Scientist: How does an antibody grip a site that mixes exposed strand backbone, greasy side chains and scattered charges? The target is TFB5, a subunit of the transcription and DNA repair factor IIH, from a flowering plant.

Target: MVNATKGLFVSCDIPMAQFIVNLNASLPAAHKFIIHVLDSTHFFVQPDVAGMIRSAISEFRDQNSYEKPT

Starting antibody Fv: VH: EVKLVESGGGLVQPGGSLKLSCATSGFTLSEADFYWVRQNSEKRLEWVAFINHDGSDIFYADIVKGRFTISRDNAKNTLYLQMSRLKSEDTAMYYCTRAFLAISDYDITPKTLEDWGQGTLVTVSA VL: DIQMTQTTSSLSASLGDRVTISCRASQDIGNYLNWYQQKPDGTVKLLIFYASNLQSGVPSRFSGSGSGTDYSLTISNLEQEDIATYFCQQNYSSSLTFGGGTKLEIL

Modelled complex:
């Protein structure tokens, strides 16, 4: 747990960005985690969802046979 | 409250060695990425070395490659910069900096330097 | 390396003024641009990240703008505490580079 962090910067591709937006929209107001939508592929989110975001990105890569960009 | 406190700076002759320390508190060190950044007498800032949260990724600026070694001891909440074969051009204020918590879909995660220590002065002079 | 240029090295203004500090990159950096404030005592703090986003705890009189290669930091209603040197920094690449800084003095 990162107690002094003000937020989590997220950079992702468009399909993952749509997933993040949709997940946030599906939650009750008290559980929404997006602090700012910076642009269509960049977000500032609550830091306590870091594990959830990392897991989601990993799962997206596995489902889509995605190779890491270099 | 995040604190980064550098120490170990001083006066050293050309060709000498010095080990800088950065004591950290107020956050979980094992989850944080760090840069050493230096500022010369002309006030220009430049990055020196990077280490990620578990030490699996380490990068150096070309001008210090082979002479400087960044390391971390998560159990002691401390980062280090071992400097060897020092040159007059290495004279600077050295800052320990904590990178923004960030996740990227790609191999390269953009680094923003959220917290800075007060700096420690290294002077290399004959 | 991506070169960052702040052509104005020092700048004088009066309390209450609005000032704009410019920063130019040698290539398109896609809004991967940060601004830092260094006080005269040497303490450094992050002001703006991702070109235009205010870091928590930074007064709203600071704002960032720009895109591509050209970026600006604007300070409205200058206060005495704004005496500092302001640096831009690109984080488009892992090889971070900084502008040369713009020193702000208040007359």

Colleague: All structures and binding effects here are predicted, not measured in a laboratory. Numbering runs sequentially along each chain. Antibody residues are marked heavy or light, and the rest are the target's.

Scientist: Heavy Phe100 rests on Phe9 and Phe44, while heavy Asp105 and Asp107 form salt bridges with Arg61 and Lys68, respectively. Do heavy F100I, D105N and D107F together improve or worsen binding?

Colleague: They worsen predicted binding, and no reliable pose emerges. Losing the salt bridges may matter, but the mutations can't be separated.

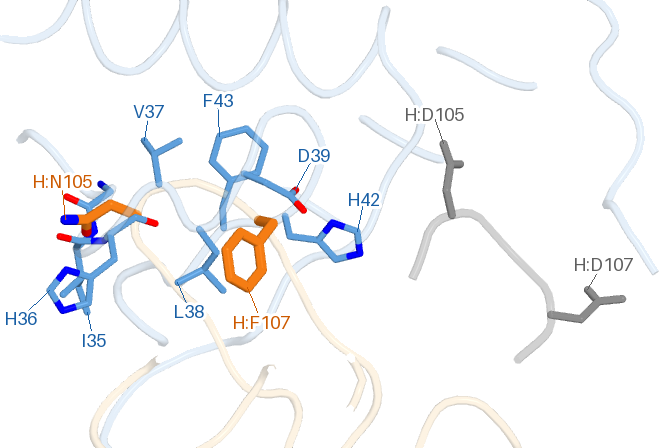
Heavy D105N and D107F overlaid on the earlier pose near His36, Leu38 and Asp39, with old side chains gray, new ones orange and target residues blue. In every panel, a dashed line is a polar contact in that particular model; only those that persist from model to model count as bonds in the text.

Scientist: Heavy Leu101 touches Thr5 and Leu8, light Tyr32 hydrogen-bonds to His42, and light Ser56 meets Lys6. With heavy L101V, light Y32G and light S56I, do we retain, exceed or fall short of the starting binding?

Colleague: The prediction falls short, with the placement uncertain. Stripping away the tyrosine ring is one possible cause.

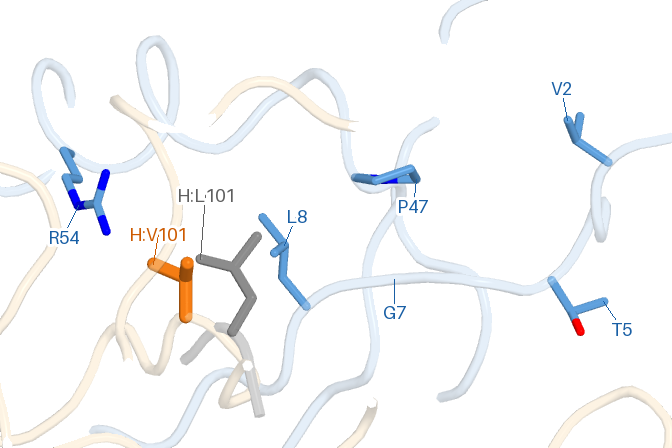
Heavy L101V near Thr5 and Leu8.

Scientist: Would heavy D107R alone, replacing Lys68's salt-bridge partner, mature affinity?

Colleague: No, predicted affinity erodes, and the docking is unresolved. Arginine probably turns attraction to Lys68 into repulsion.

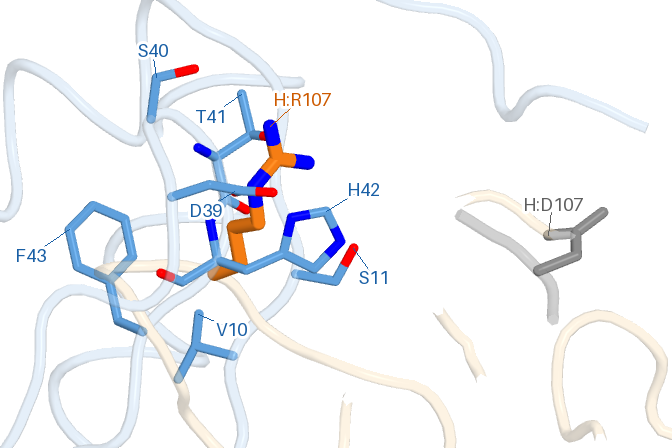
Heavy D107R overlaid on the earlier pose, with Ser11, Asp39 and His42.

Scientist: Heavy Glu114 only grazes Lys6. Would heavy E114D destabilise the complex?

Colleague: Yes, it is likely destabilised, with no dependable pose. So faint a contact doesn't explain that.

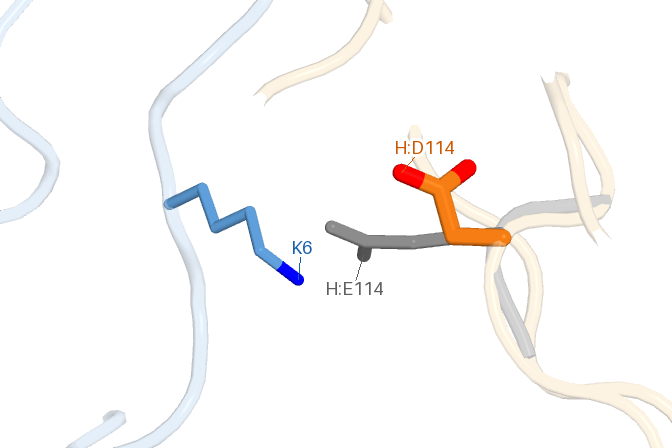
Heavy E114D overlaid on the earlier pose near Lys6.

Scientist: Light Tyr50 lies against Phe9 and Leu38 and hydrogen-bonds to Asp39 and His42. Does light Y50N help or hurt?

Colleague: It hurts predicted binding and leaves the arrangement in doubt. Asparagine can hydrogen-bond, but presumably lacks the ring's reach and surface.

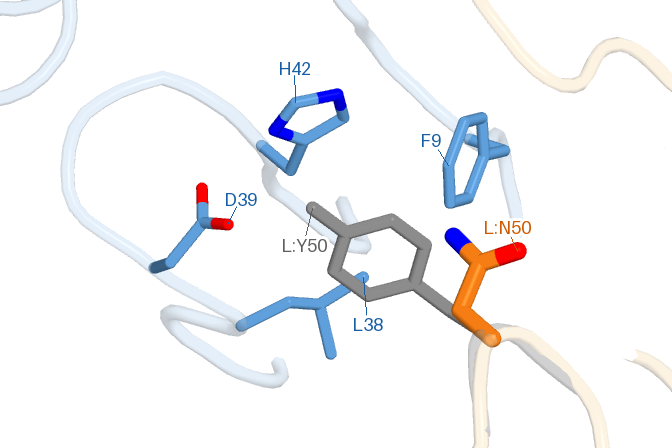
Light Y50N overlaid on the earlier pose near Phe9, Leu38, Asp39 and His42.

Scientist: Light Asn53 touches Leu38. How does light N53L compare with the best design so far?

Colleague: It falls short in the prediction, without a convincing pose. Leucine beside leucine sounds favorable, so the contacts offer no clear reason.

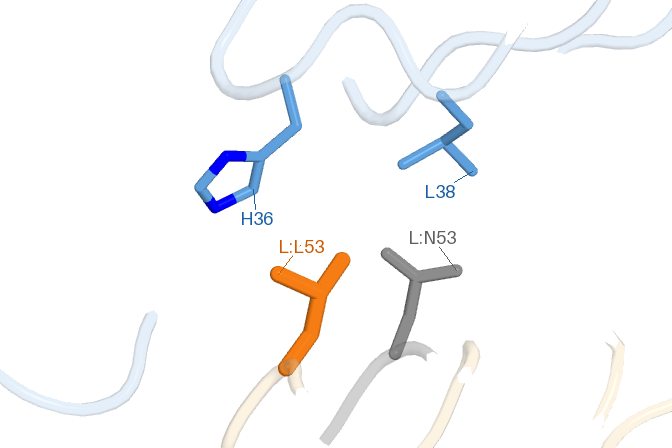
Light N53L near His36 and Leu38.

Scientist: Heavy Asp105 pairs with Arg61 and bonds to Ser11 through its backbone, but also sits near Asp13. Would heavy D105I mature affinity?

Colleague: Yes, predicted affinity rises greatly, making this the best design so far. Isoleucine keeps the Ser11 bond and nestles among Cys12, Ile57, Arg61 and Tyr66. Nonpolar packing and relief from Asp13's like charge apparently outweigh the lost salt bridge.

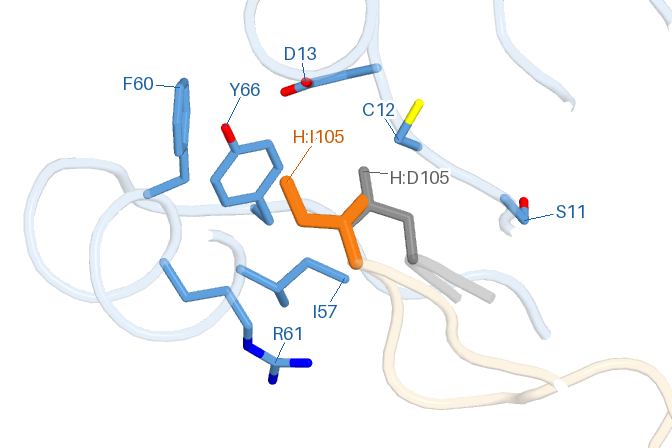
Heavy D105I among Cys12, Asp13, Ile57, Arg61 and Tyr66.

Scientist: Heavy Ile103 sits against Leu8, Ala50, Ile53 and Arg54, with backbone bonds to Phe9 and Ser11. Would adding heavy I103L destabilise the complex?

Colleague: Yes, severely, by prediction, and no trustworthy pose remains. Moving the side chain's branch may spoil the fit in these surroundings.

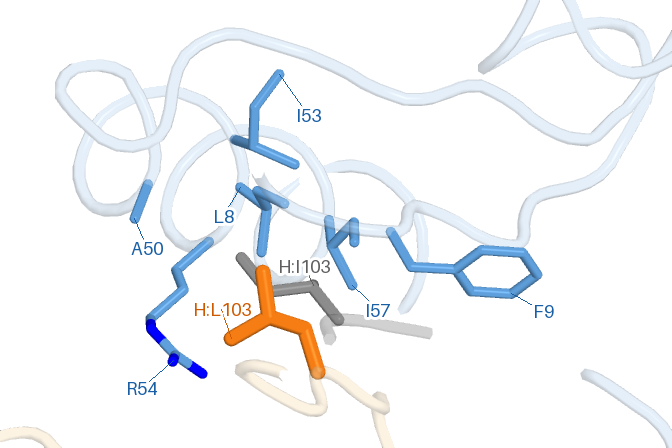
Heavy I103L overlaid on the earlier pose near Leu8, Ala50, Ile53 and Arg54.

Scientist: Does light N53T, at the Leu38 contact, improve or worsen binding?

Colleague: Neither; it looks neutral in the prediction and isn't kept. Threonine touches His36 as well as Leu38, but light Phe49 loses Leu38, perhaps an even trade.

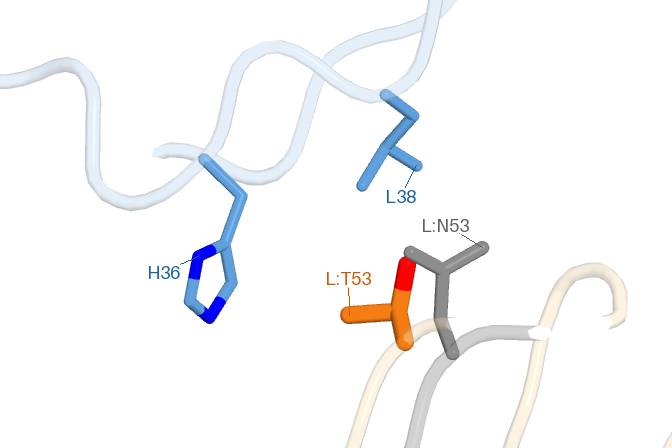
Light N53T beside His36 and Leu38.

Scientist: Heavy Ile103 uses both side chain and backbone. Does heavy I103P match the best design so far?

Colleague: It falls far short in the prediction, with no settled pose. Proline lacks a backbone NH, which probably disrupts pairing with the target's strand.

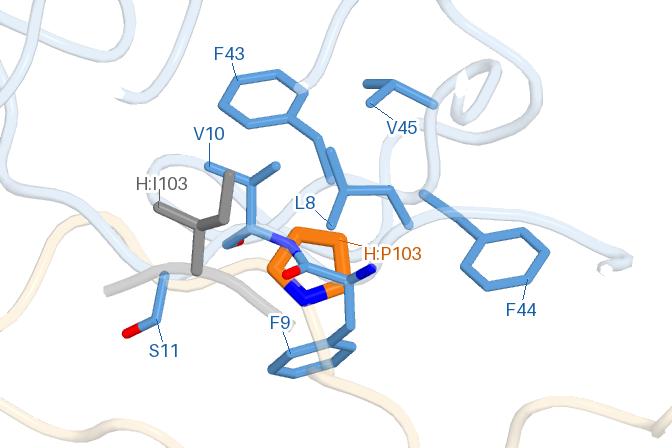
Heavy I103P overlaid on the earlier pose near Phe9, Val10 and Ser11.

Scientist: Suppose heavy L101M, at the Thr5 and Leu8 contact, joins heavy I103L and light N53T. Does affinity mature?

Colleague: Yes, the predicted gain is large, and all three carry forward. Heavy Met101 touches Leu8 and Pro47, heavy Leu103 meets Leu8, Ile53 and Arg54, and both keep their backbone bonds. Light Thr53 contacts His36 and Leu38. Flexible methionine may accommodate the leucine that fares badly alone, but it is never tested separately, so the credit is shared.

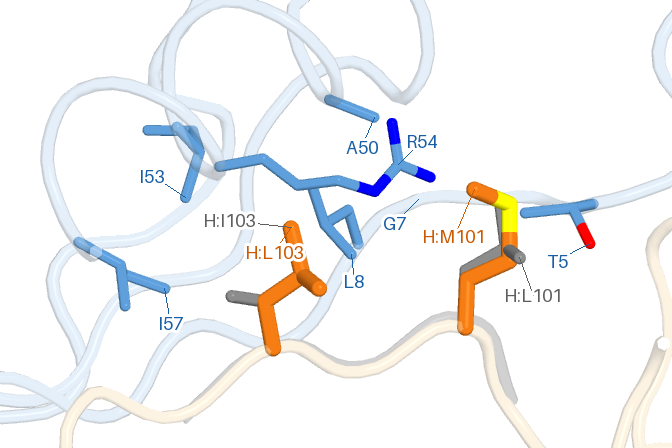
Heavy L101M and I103L near Leu8, Ile53 and Arg54.

Scientist: Light Tyr32 now touches Phe9 and hydrogen-bonds to Ser11 and His42. Would light Y32L destabilise the complex?

Colleague: Yes, it is expected to be far less stable, and its pose is unclear. Leucine can't supply those side-chain hydrogen bonds, which likely matters.

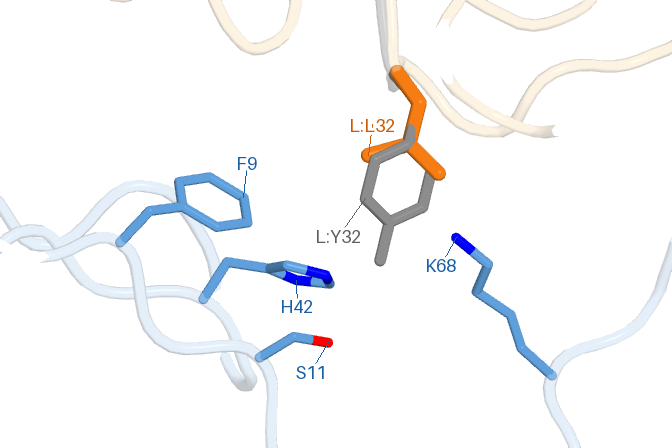
Light Y32L overlaid on the earlier pose near Phe9, Ser11 and His42.

Scientist: Heavy Met101 touches Leu8 and Pro47, heavy Ile105 touches Cys12, Phe60, Arg61 and Tyr66, and light Tyr92 holds Lys68 through Thr70. Do heavy M101E, heavy I105T and light Y92L improve binding?

Colleague: They make predicted binding much worse. Heavy Glu101 gains a salt bridge to Arg54 but loses Pro47. Heavy Thr105 bonds to Asp13's backbone but leaves Phe60 and Tyr66, and light Leu92 makes no lasting contact. The polar gains seemingly can't repay the losses, though no single mutation can be blamed.

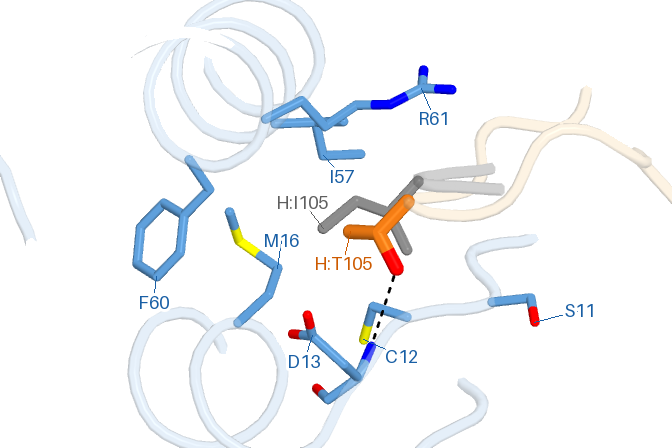
Heavy I105T near Cys12, Asp13, Met16 and Ile57.

Scientist: Light Y32T keeps a hydroxyl at the position facing Ser11 and His42. Is binding retained?

Colleague: It falls far short of the best design so far in the prediction, and can't be placed reliably. Threonine is probably too short to span the gap.

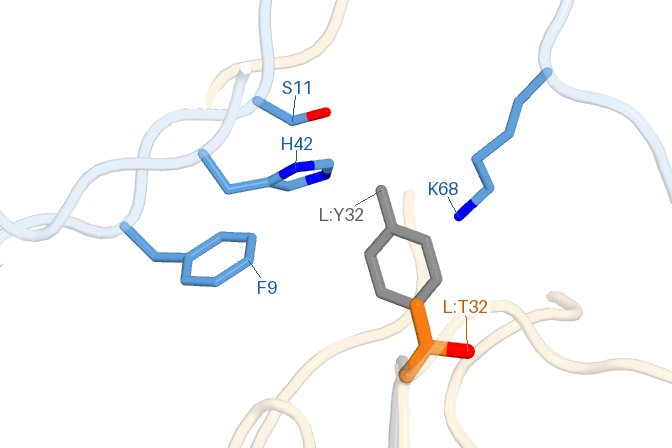
Light Y32T overlaid on the earlier pose near Phe9, Ser11 and His42.

Scientist: Heavy Ile108 touches Lys68, light Tyr50 bonds to Asp39 and His42, and light Tyr92 meets the target's tail. Would heavy I108L with light Y50V and Y92N mature affinity?

Colleague: No, predicted affinity erodes sharply, leaving no credible pose. Losing light Tyr50 is a plausible contributor, given Y50N, but isn't isolated here.

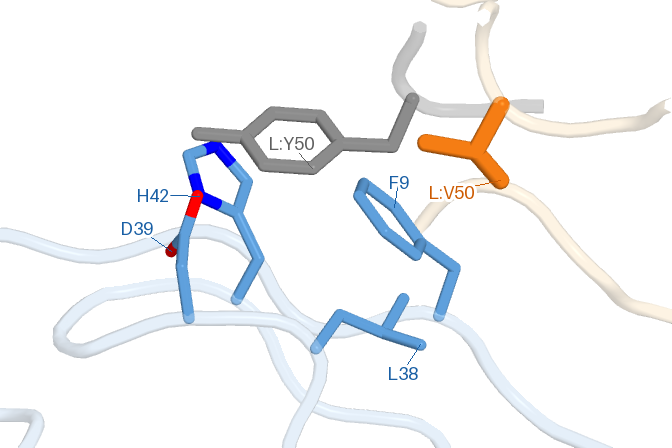
Light Y50V near Phe9, Leu38, Asp39 and His42.

Scientist: Heavy Ala102 rests on Phe9. Would heavy A102S destabilise the complex?

Colleague: Yes, the modelled loss is large. Serine merely brushes Leu8 and Phe9, and heavy Ile108 loses Lys68. A hydroxyl may be costly to bury against that ring.

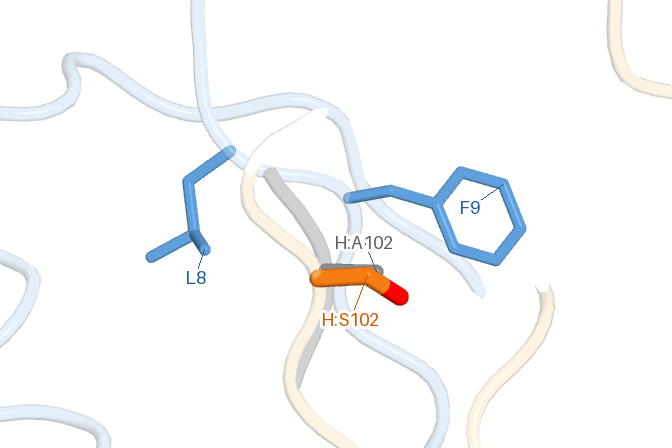
Heavy A102S beside Leu8 and Phe9.

Scientist: Heavy Phe100 now leans on Phe44. Does heavy F100M improve or worsen binding?

Colleague: It improves predicted binding and is kept. Methionine holds Phe44, and heavy Arg98 gains a hydrogen bond to Ala4's backbone, though contacts with Pro47 and Lys68 are lost. Flexibility may let the loop settle, but the contacts don't fully explain the gain.

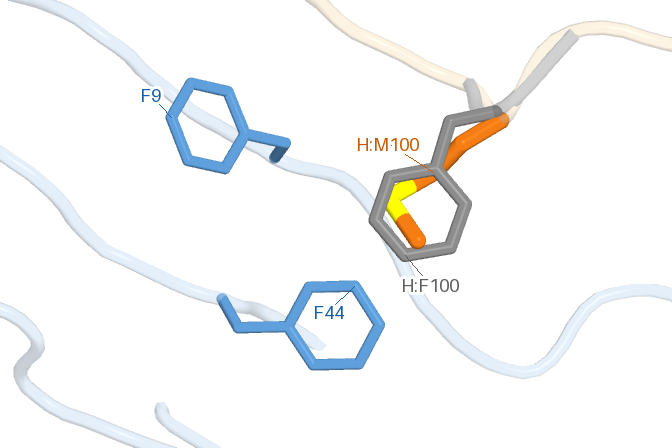
Heavy F100M near Phe9 and Phe44.

Scientist: Which design comes out best overall?

Colleague: The one carrying heavy F100M, L101M, I103L and D105I with light N53T. It is predicted to bind far better than the start, with a confidently modelled interface.

Final sequence: VH: EVKLVESGGGLVQPGGSLKLSCATSGFTLSEADFYWVRQNSEKRLEWVAFINHDGSDIFYADIVKGRFTISRDNAKNTLYLQMSRLKSEDTAMYYCTRAMMALSIYDITPKTLEDWGQGTLVTVSA VL: DIQMTQTTSSLSASLGDRVTISCRASQDIGNYLNWYQQKPDGTVKLLIFYASTLQSGVPSRFSGSGSGTDYSLTISNLEQEDIATYFCQQNYSSSLTFGGGTKLEIL

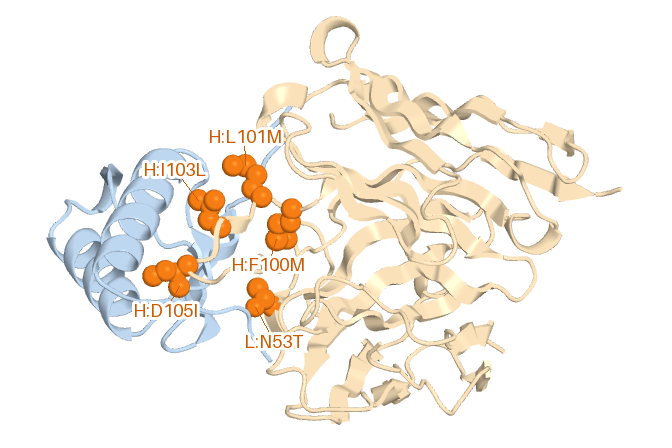
The whole final complex, target pale blue and binder pale orange, with side chains that differ from the start as orange spheres.

Scientist: So what does this target want from a binder?

Colleague: The predictions favor a heavy CDR3 loop that pairs its backbone with Phe9 and Ser11 through positions 101, 103 and 105, while laying nonpolar side chains alongside. That means methionine at heavy 100 against Phe44, alanine at heavy 102 against Phe9, and isoleucine at heavy 105 near Ile57 and Tyr66. Leucine at heavy 103 is favored only in company with heavy Met101 and light Thr53. Light tyrosines 32 and 50 supply rings and hydroxyls around Phe9 and His42, and heavy Asp107 offers a negative charge near Arg61 and Lys68.

The predictions argue against shrinking those tyrosines, and against serine at heavy 102, proline at heavy 103, aspartate at heavy 105 or arginine at heavy 107.